Client: The target is histidinol-phosphatase from Bacillota: MLVDYHVHALAHGEYTYSKEWLNSFIDQALGKGIREMGFSEHDELISKVDLHTYEAVKIQRLREINLRLGIEVDYIPGQESRLKELVNGFEYDYTIGSVHFLDGWAFDHPDYRYEYSQRDIDAVYARYTEVLIDMIQSGLFDIVGHLDLVKIWGDRPRRKKSASYMQPVLNVIHQANMAVEINSAGLRKPVGELYPAFDLLKMMFARNIPITFGSDAHHPEQMGEGLKEAYVSAWSAGYRYMVTFIRHHKTLTPIQF

The starting nanobody, numbered sequentially along its chain, is: DVQLVESGGGLVHPGGSLRLSCAASGRTFSTDAMGWFRQAPGKDREFVAAIISESGRTYYADSVQGRFTISRDNDKNSVYLQMNSLKPEDTAVYYCAALAIYEDDDEYTEELYWGRGTQVTVSS

Predicted starting complex, target first:
């Protein structure tokens, strides 16, 4: 079984849910051998998620693909009560927690990339991992989104290795019984790498941290893009199983090329 | 395990009507949805109609919208397809389908069950 759980059919709000639009993502998924997928829209766009159209497409395509509904949530320290209401506002199949901001800085946005040259990169990595730990310990999410996103522009810590900053994060993920996605969007970014890096993925395997997969697609042609490399990376790290989600319940599922 | 048995197929003239029935049998469990697919000779099986067990919400393929009506009897785990204004293009084997979710421990499995089909022929 091959999976893509990180898909934005609404992108950043430019599109609407129509049967034709949702099916264009499904058709791309099927062409890449994906038989399990989910739409996981940005949390600010949940009012645009047409649940009836989603359900219609899910039912109509049941012979060909398993379709799930998730959500990608921006974790913001101090907003846990609001985020709890958000993730409990509907019975999603899974929730992805993502860190896109460090104290108001949108570090992964091209317009704010310049601040990396103005900051101590080791302090950036340290703060990123602190926010990740807070997110994981909130208990709000099923999946950790793009674990090492802080590397997106190619900047690396100078005093310690990235893995040294990430090791405490992996310990709390294990304790929280969360899954981590292997996200292929990094292949399309200046860093040119999967999230997470292979050394982190080996450390995750050693800790029995379950995995899933996501392309972070924002348009049909990006559906499943780079996931072949993600599946090979997981296999090379020792993984033979991933997790699939129904109503927040994880099921161990074989990775099958 | 669910066994699905269709009935009500047959030969009908264009413009006629048929009512298909599908009964689920075997181990008792609730289904999340039930519906109908059809397969014409030499073609792939295609969606026709479905009904969501909890909400009662119905969905139809564009080719049958306004002509076909799906309904259910949850007490009998049964689904019905009323087919009106039948056309030669509706000639196919009609398959009942049921979507079930099984809980085993903390793991969920979603499975799609199929009936063996019933023939519908629309011919002058």
């Amino acid at each position: 079984m091959l999976v893509d759980y990180h898909v934005h059919a609404l992108a950043h709000g430019e599109y609407t849910y129509s049967k034709e639009w949702l099916n264009s993502f499904i058709d791309q998924a099927l062409g890449k051998g994906i038989r399990e997928m989910g739409f996981s829209e940005h949390d600010e766009l949940i009012s645009k998620v047409d649940l009836h159209t989603y359900e219609a497409v899910k039912i109509q395509r049941l012979r060909e693909i398993n379709l799930r509904l998730g959500i990608e949530v921006d974790y913001i320290p101090g907003q846990e009560s609001r985020l709890k209401e958000l993730v409990n506002g509907f019975e999603y199949d899974y929730t992805i927690g993502s860190v896109h901001f460090l104290d108001g800085w949108a570090f992964d946005h091209p317009d704010y990339r310049y601040e990396y040259s103005q900051r101590d990169i080791d302090a950036v990595y340290a703060r990123y991992t602190e926010v990740l730990i807070d997110m994981i310990q909130s208990g709000l999410f099923d999946i950790v989104g793009h674990l090492d996103l802080v590397k997106i522009w190619g900047d690396r810590p100078r005093r310690k290795k990235s893995a040294s900053y990430m090791q405490p994060v992996l310990n709390v993920i294990h304790q929280a019984n969360m899954a981590v996605e292997i996200n292929s969007a990094g292949l399309r970014k200046p860093v040119g790498e999967l999230y997470p890096a292979f050394d982190l993925l080996k450390m995750m395997f050693a800790r029995n941290i379950p995995i899933t997969f996501g392309s972070d697609a924002h348009h049909p042609e990006q559906m499943g893009e780079g996931l072949k490399e993600a599946y090979v990376s997981a296999w090379s790290a020792g993984y033979r199983y991933m997790v699939t989600f129904i109503r927040h319940h994880k099921t161990l599922t074989p990775i099958q090329f | 395990d669910v066994q699905l048995v269709e009935s009500g197929g047959g030969l009908v003239h264009p413009g006629g009507s048929l009512r298909l029935s599908c009964a689920a049998s075997g181990r008792t469990f609730s289904t999340d949805a039930m519906g109908w697919f059809r397969q014409a000779p030499g073609k792939d099986r295609e969606f026709v109609a479905a009904i969501i067990s909890e909400s009662g919400r119905t969905y139809y393929a564009d080719s049958v919208q306004g002509r076909f009506t799906i309904s259910r009897d949850n007490d009998k785990n049964s689904v019905y397809l009323q087919m009106n204004s039948l056309k030669p293009e509706d000639t196919a084997v009609y398959y009942c389908a049921a979507l079930a979710i099984y809980e085993d421990d903390d793991e969920y499995t979603e499975e799609l069950y199929w009936g063996r089909g019933t023939q519908v022929t629309v011919s002058s």

Consultant: Every structure and outcome here is a prediction, with no binding measurements behind it.

Client: The first candidate is Y108L, in the binder's CDR3. The tyrosine rests against target I246 and H249, with a backbone hydrogen bond to T251. What happens?

Consultant: The change is predicted to be beneficial and is kept. Leucine contacts target I246, H249 and now R247, though the backbone bond is absent in this model. The patch may prefer a side chain more hydrophobic than tyrosine.

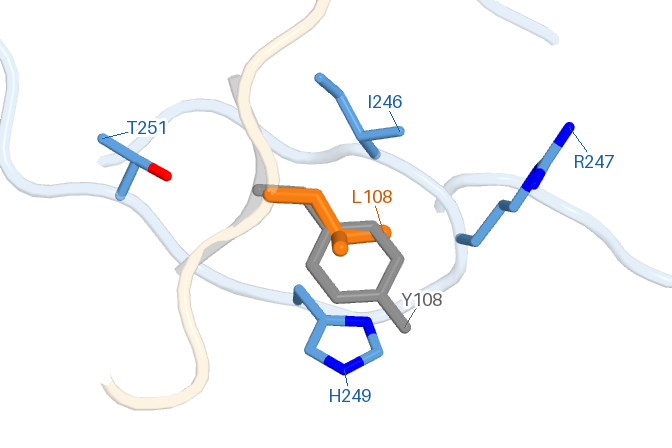
Y108L beside target I246, R247, H249 and T251, with the old side chain gray, the new one orange and target residues blue. Each close-up shows one of several predicted models, with close polar atoms joined by dashes; the text goes by what most predictions agree on, which may be fewer bonds.

Client: What about D32N in CDR1, where the aspartate forms a salt bridge with target R247?

Consultant: It is predicted to be neutral, so the best design so far stands. Asparagine makes no lasting target contact, which suggests the salt bridge contributes little.

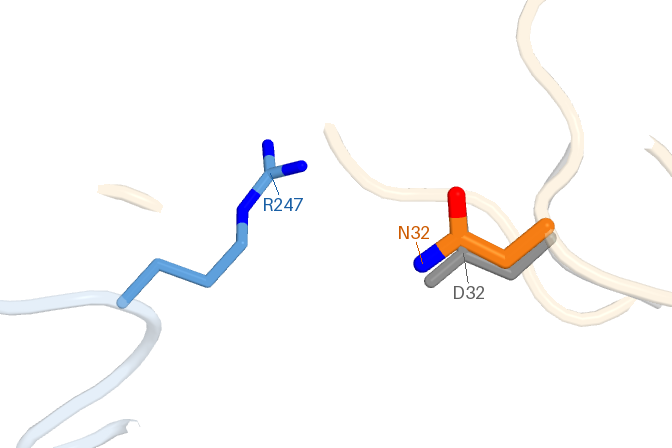
D32N near target R247.

Client: E107L/L108T alters neighbors in CDR3. E107 lies against target T251, and L108 against target I246, R247 and H249.

Consultant: The pair is computed to be unfavorable and is dropped. L107 still touches target T251, while T108 contacts target I246 and H249 and makes the backbone bond to T251, but loses R247. A small, polar threonine may cover the patch poorly, though either change could be responsible.

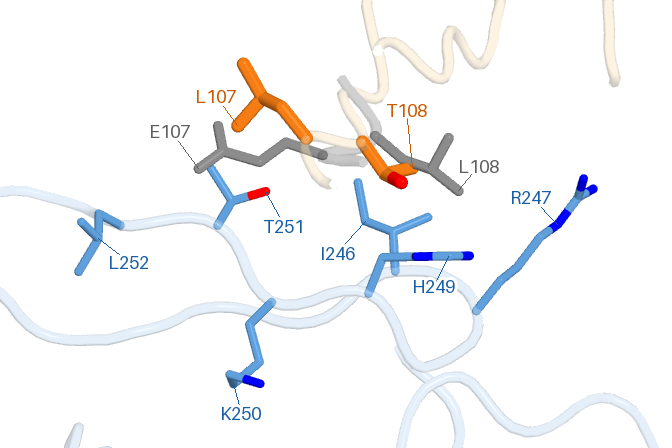
E107L/L108T with target I246, R247 and H249 through L252.

Client: And L108H alone, replacing the leucine on that same patch?

Consultant: This is predicted to be strongly deleterious, so leucine stays. Histidine touches target I246 and H249, hydrogen bonds to H249 and makes the backbone bond to T251. Those bonds probably fail to repay the cost of stripping water from a polar ring and giving up leucine's packing.

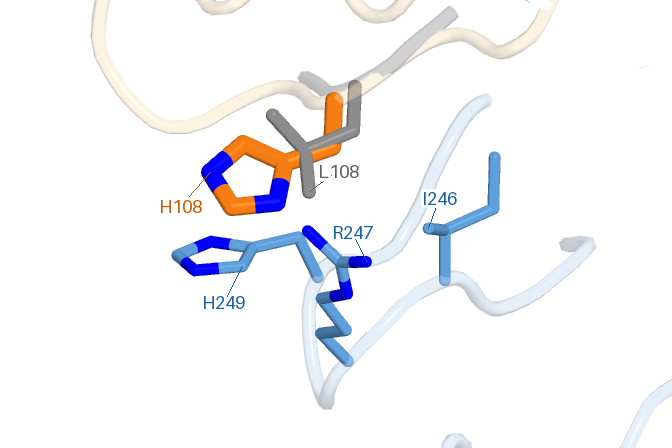
L108H among target I246, R247 and H249.

Client: I52N/L108Q replaces that leucine along with a CDR2 isoleucine that sits against E55 and I59 on a target helix.

Consultant: Together they are computed to be highly unfavorable, and neither is kept. N52 hydrogen bonds to target E55 but loses I59, and Q108 bonds much as histidine does. Binder R57 also leaves target H52, although new packing appears elsewhere. Losing hydrophobic side chains is the likely cause, with each one's share unknown.

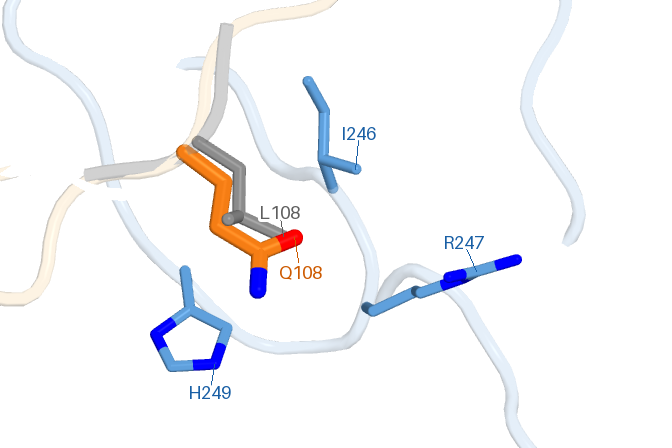
L108Q with target I246, R247 and H249.

Client: How does D32Y/R57N fare? D32 pairs with target R247, while R57, in CDR2, lies against target H52 and hydrogen bonds to it.

Consultant: It is computed to be favorable and becomes the best design so far. Y32 leans on target K58, and N57 touches target H52 while hydrogen bonding to E55. Nearby packing shifts: binder F37 and A50 reach target R63 and I59, respectively, while binder L99 leaves target L62. Binder E54 also ends up near the like-charged target E91. A better fit along the helix may explain the gain, but neither change can be credited alone.

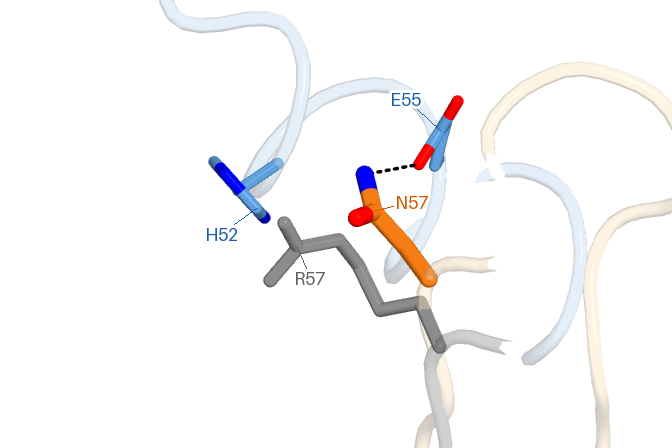
R57N beside target H52 and E55.

Client: Next is L108W. The leucine currently touches target I246, R247 and H249, with a backbone bond to T251.

Consultant: The swap is predicted to be neutral, and leucine remains. Tryptophan preserves all those contacts, though binder E107 loses a hydrogen bond to the backbone of target L252. The site apparently has room for a bulky, mostly hydrophobic group.

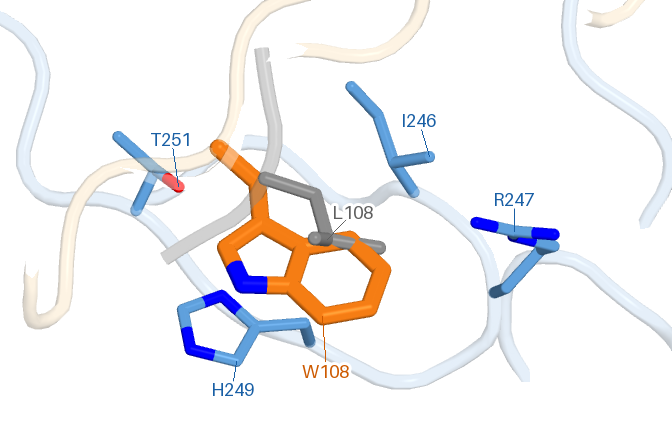
L108W against target I246, R247, H249 and T251.

Client: What of Y32D/Y59D? Y32 contacts target K58. Y59, in CDR2, covers target H52, E55 and A56, hydrogen bonding to E55 and the H52 backbone.

Consultant: This candidate is predicted to be strongly deleterious and is discarded. D32 regains the bridge to target R247. D59 forms one with target K19, but retains only A56 of its former partners. The salt bridges seem a poor substitute for aromatic packing, and an acid near target E55 may add repulsion.

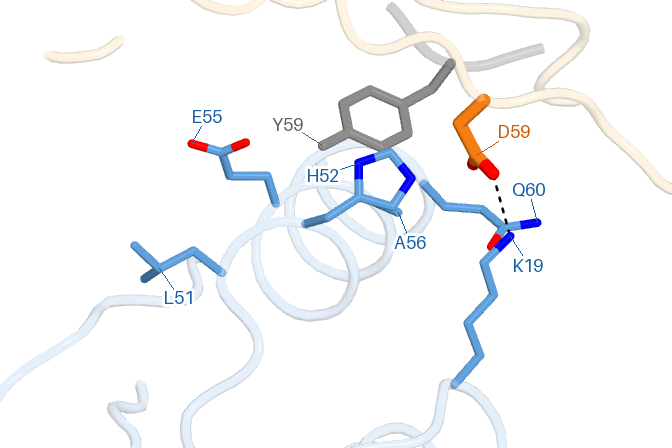
Y59D with target K19, H52, E55 and A56 among the surrounding residues.

Client: E54R/Y59F replaces that same Y59 on the helix, plus the CDR2 glutamate near target E91.

Consultant: The combination is predicted to be beneficial, and both changes carry forward. R54 lies against target E91, forming a salt bridge and a hydrogen bond to its backbone, although it also approaches the positive R247. F59 keeps the packing on target H52, E55 and A56 without tyrosine's hydrogen bonds. Turning repulsion into attraction plausibly helps, but the effects are not separated.

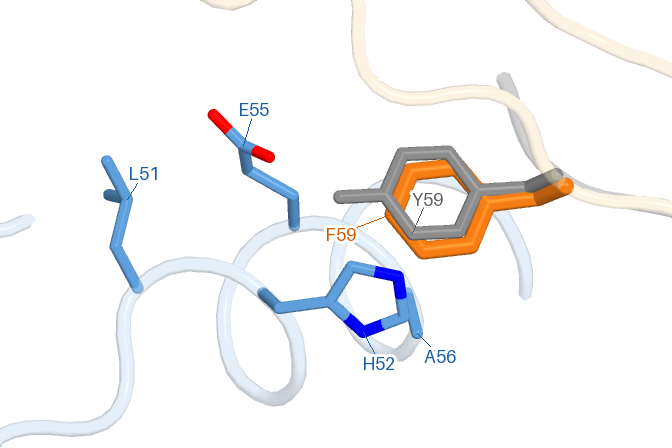
Y59F over target L51, H52, E55 and A56.

Client: In CDR3, L99 now only grazes target K58. What does L99Y do?

Consultant: It is computed to be highly unfavorable, so L99 stays. Tyrosine merely brushes target K58 and N66, while binder R54 and E110 gain contact with target R247 and I246, respectively. These contacts do not explain so large a loss.

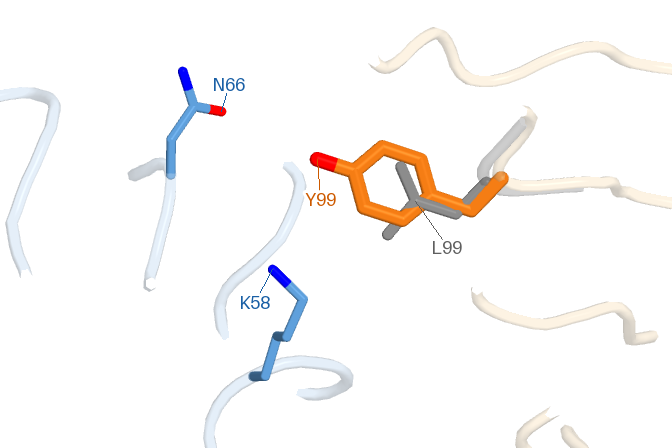
L99Y near target K58 and N66.

Client: Y32D/L108Y restores starting residues. At present Y32 touches target K58, and L108 touches target I246 and H249, with the backbone bond to T251.

Consultant: Reverting is predicted to be deleterious, and the best design so far holds. D32 bridges to target K58 and R247, and Y108 adds a hydrogen bond to target H249, while binder E107 loses its bond to target L252. Extra polar contacts again seem worth less than hydrophobic packing, though the loss cannot be assigned to one position.

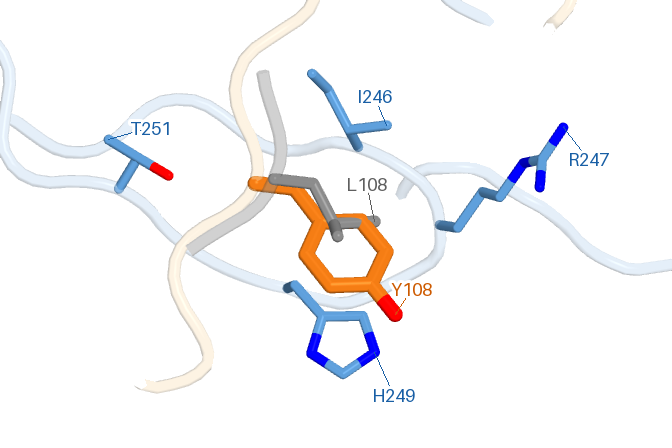
L108Y beside target I246, R247, H249 and T251.

Client: And T31S/F59I? T31, in CDR1, hardly reaches target R247, and F59 spans target H52, E55 and A56.

Consultant: These are predicted to be neutral together and are not adopted. S31 stays at the margin. The new isoleucine holds target E55 and A56 and trades H52 for target I59, so a branched hydrophobic group can apparently stand in for the ring.

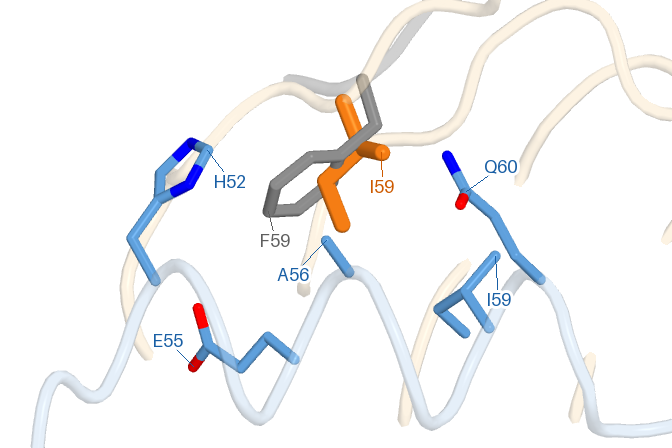
F59I with target H52, E55, A56, I59 and Q60.

Client: S55N replaces a CDR2 serine that hydrogen bonds to target E55.

Consultant: The effect is computed to be negligible, and serine stays. Asparagine bonds to the same glutamate, while binder N57 slips off target H52. Either small polar side chain seems adequate.

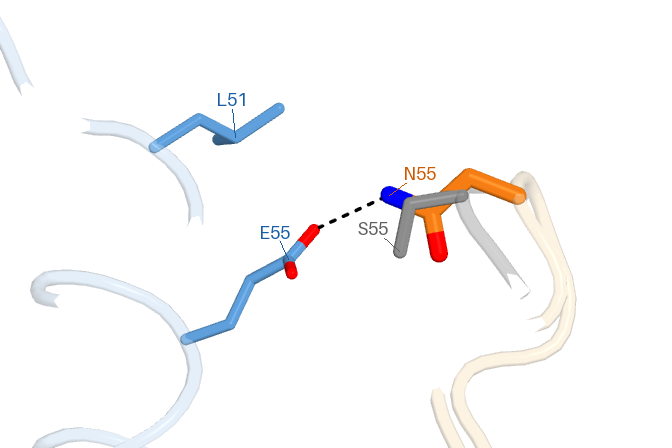
S55N near target L51 and E55.

Client: What about E110Q? This CDR3 glutamate forms salt bridges with target K58 and R68.

Consultant: Removing the charge is computed to be unfavorable, so glutamate is retained. Glutamine keeps only a hydrogen bond to target R68, and binder A50 and W114 lose contact with target I59 and R63, respectively. Since the side chains are nearly the same shape, the charge itself probably matters.

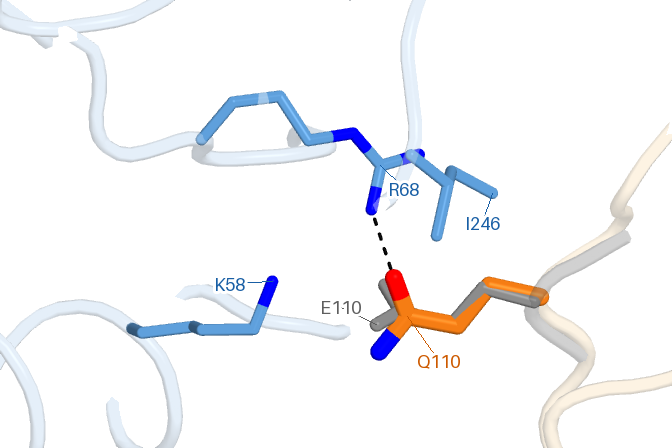
E110Q with target K58, R68 and I246.

Client: E107Y/E110Y replaces that bridging glutamate and also E107, which touches target T251 and bonds to the L252 backbone.

Consultant: The pair is predicted to be strongly deleterious and is set aside. Y107 stays on target T251 without the hydrogen bond. Y110 contacts target I246 and hydrogen bonds to R247, but the salt bridges are gone. Their loss likely contributes, as with glutamine, and Y107 may add to the cost.

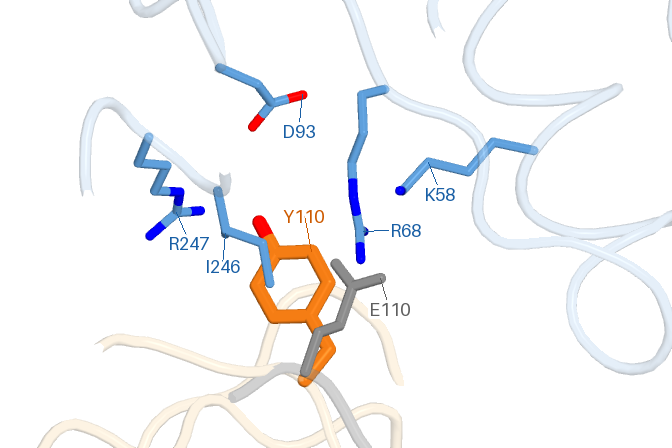
E110Y among target K58, R68, D93, I246 and R247.

Client: How does Y32W compare, given that the tyrosine rests on target K58?

Consultant: It is predicted to be neutral, leaving tyrosine in place. Tryptophan reaches target E55 and I59 as well as K58, but the wider contact seems to add no net benefit.

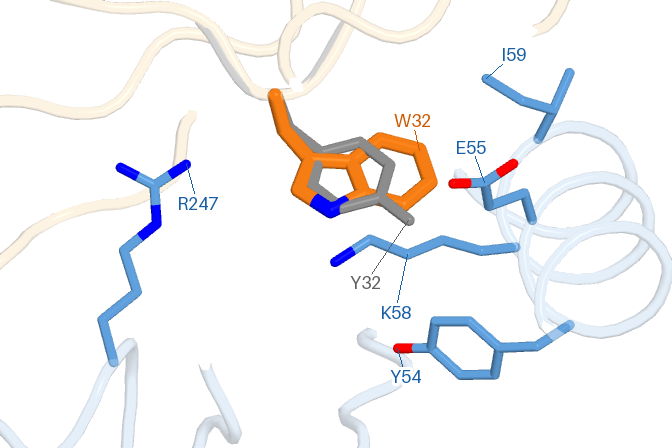
Y32W beside target Y54, E55, K58, I59 and R247.

Client: Which design is best overall?

Consultant: The one carrying D32Y/E54R/R57N/Y59F/Y108L, which is computed to be far more favorable than the start: DVQLVESGGGLVHPGGSLRLSCAASGRTFSTYAMGWFRQAPGKDREFVAAIISRSGNTFYADSVQGRFTISRDNDKNSVYLQMNSLKPEDTAVYYCAALAIYEDDDELTEELYWGRGTQVTVSS

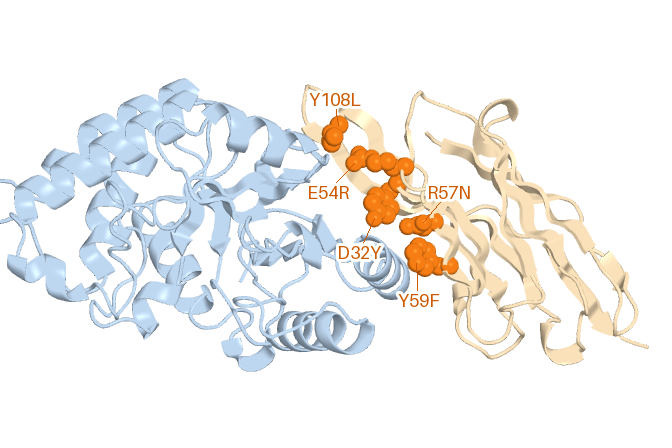
The whole final complex, with the target pale blue, the binder pale orange and side chains that differ from the start as orange spheres.

Client: So what does this target want from a binder?

Consultant: The predictions favor hydrophobic packing in two areas. Against target I246 and H249, binder position 108 suits leucine and tolerates tryptophan. Along the target helix from H52 to I59, the favored binder has I52, a ring or isoleucine at 59 and an aromatic at 32, with small polar residues at 55 and 57 bonding to target E55. Much of that helix evidence comes from paired changes.

Charge is favored selectively: binder E110 between target K58 and R68, and probably binder R54 facing target E91. The predictions argue against neutralizing binder position 110, putting tyrosine at 99 or histidine at 108, and, more broadly, trading hydrophobic contact at 52, 59 or 108 for extra hydrogen bonds or salt bridges.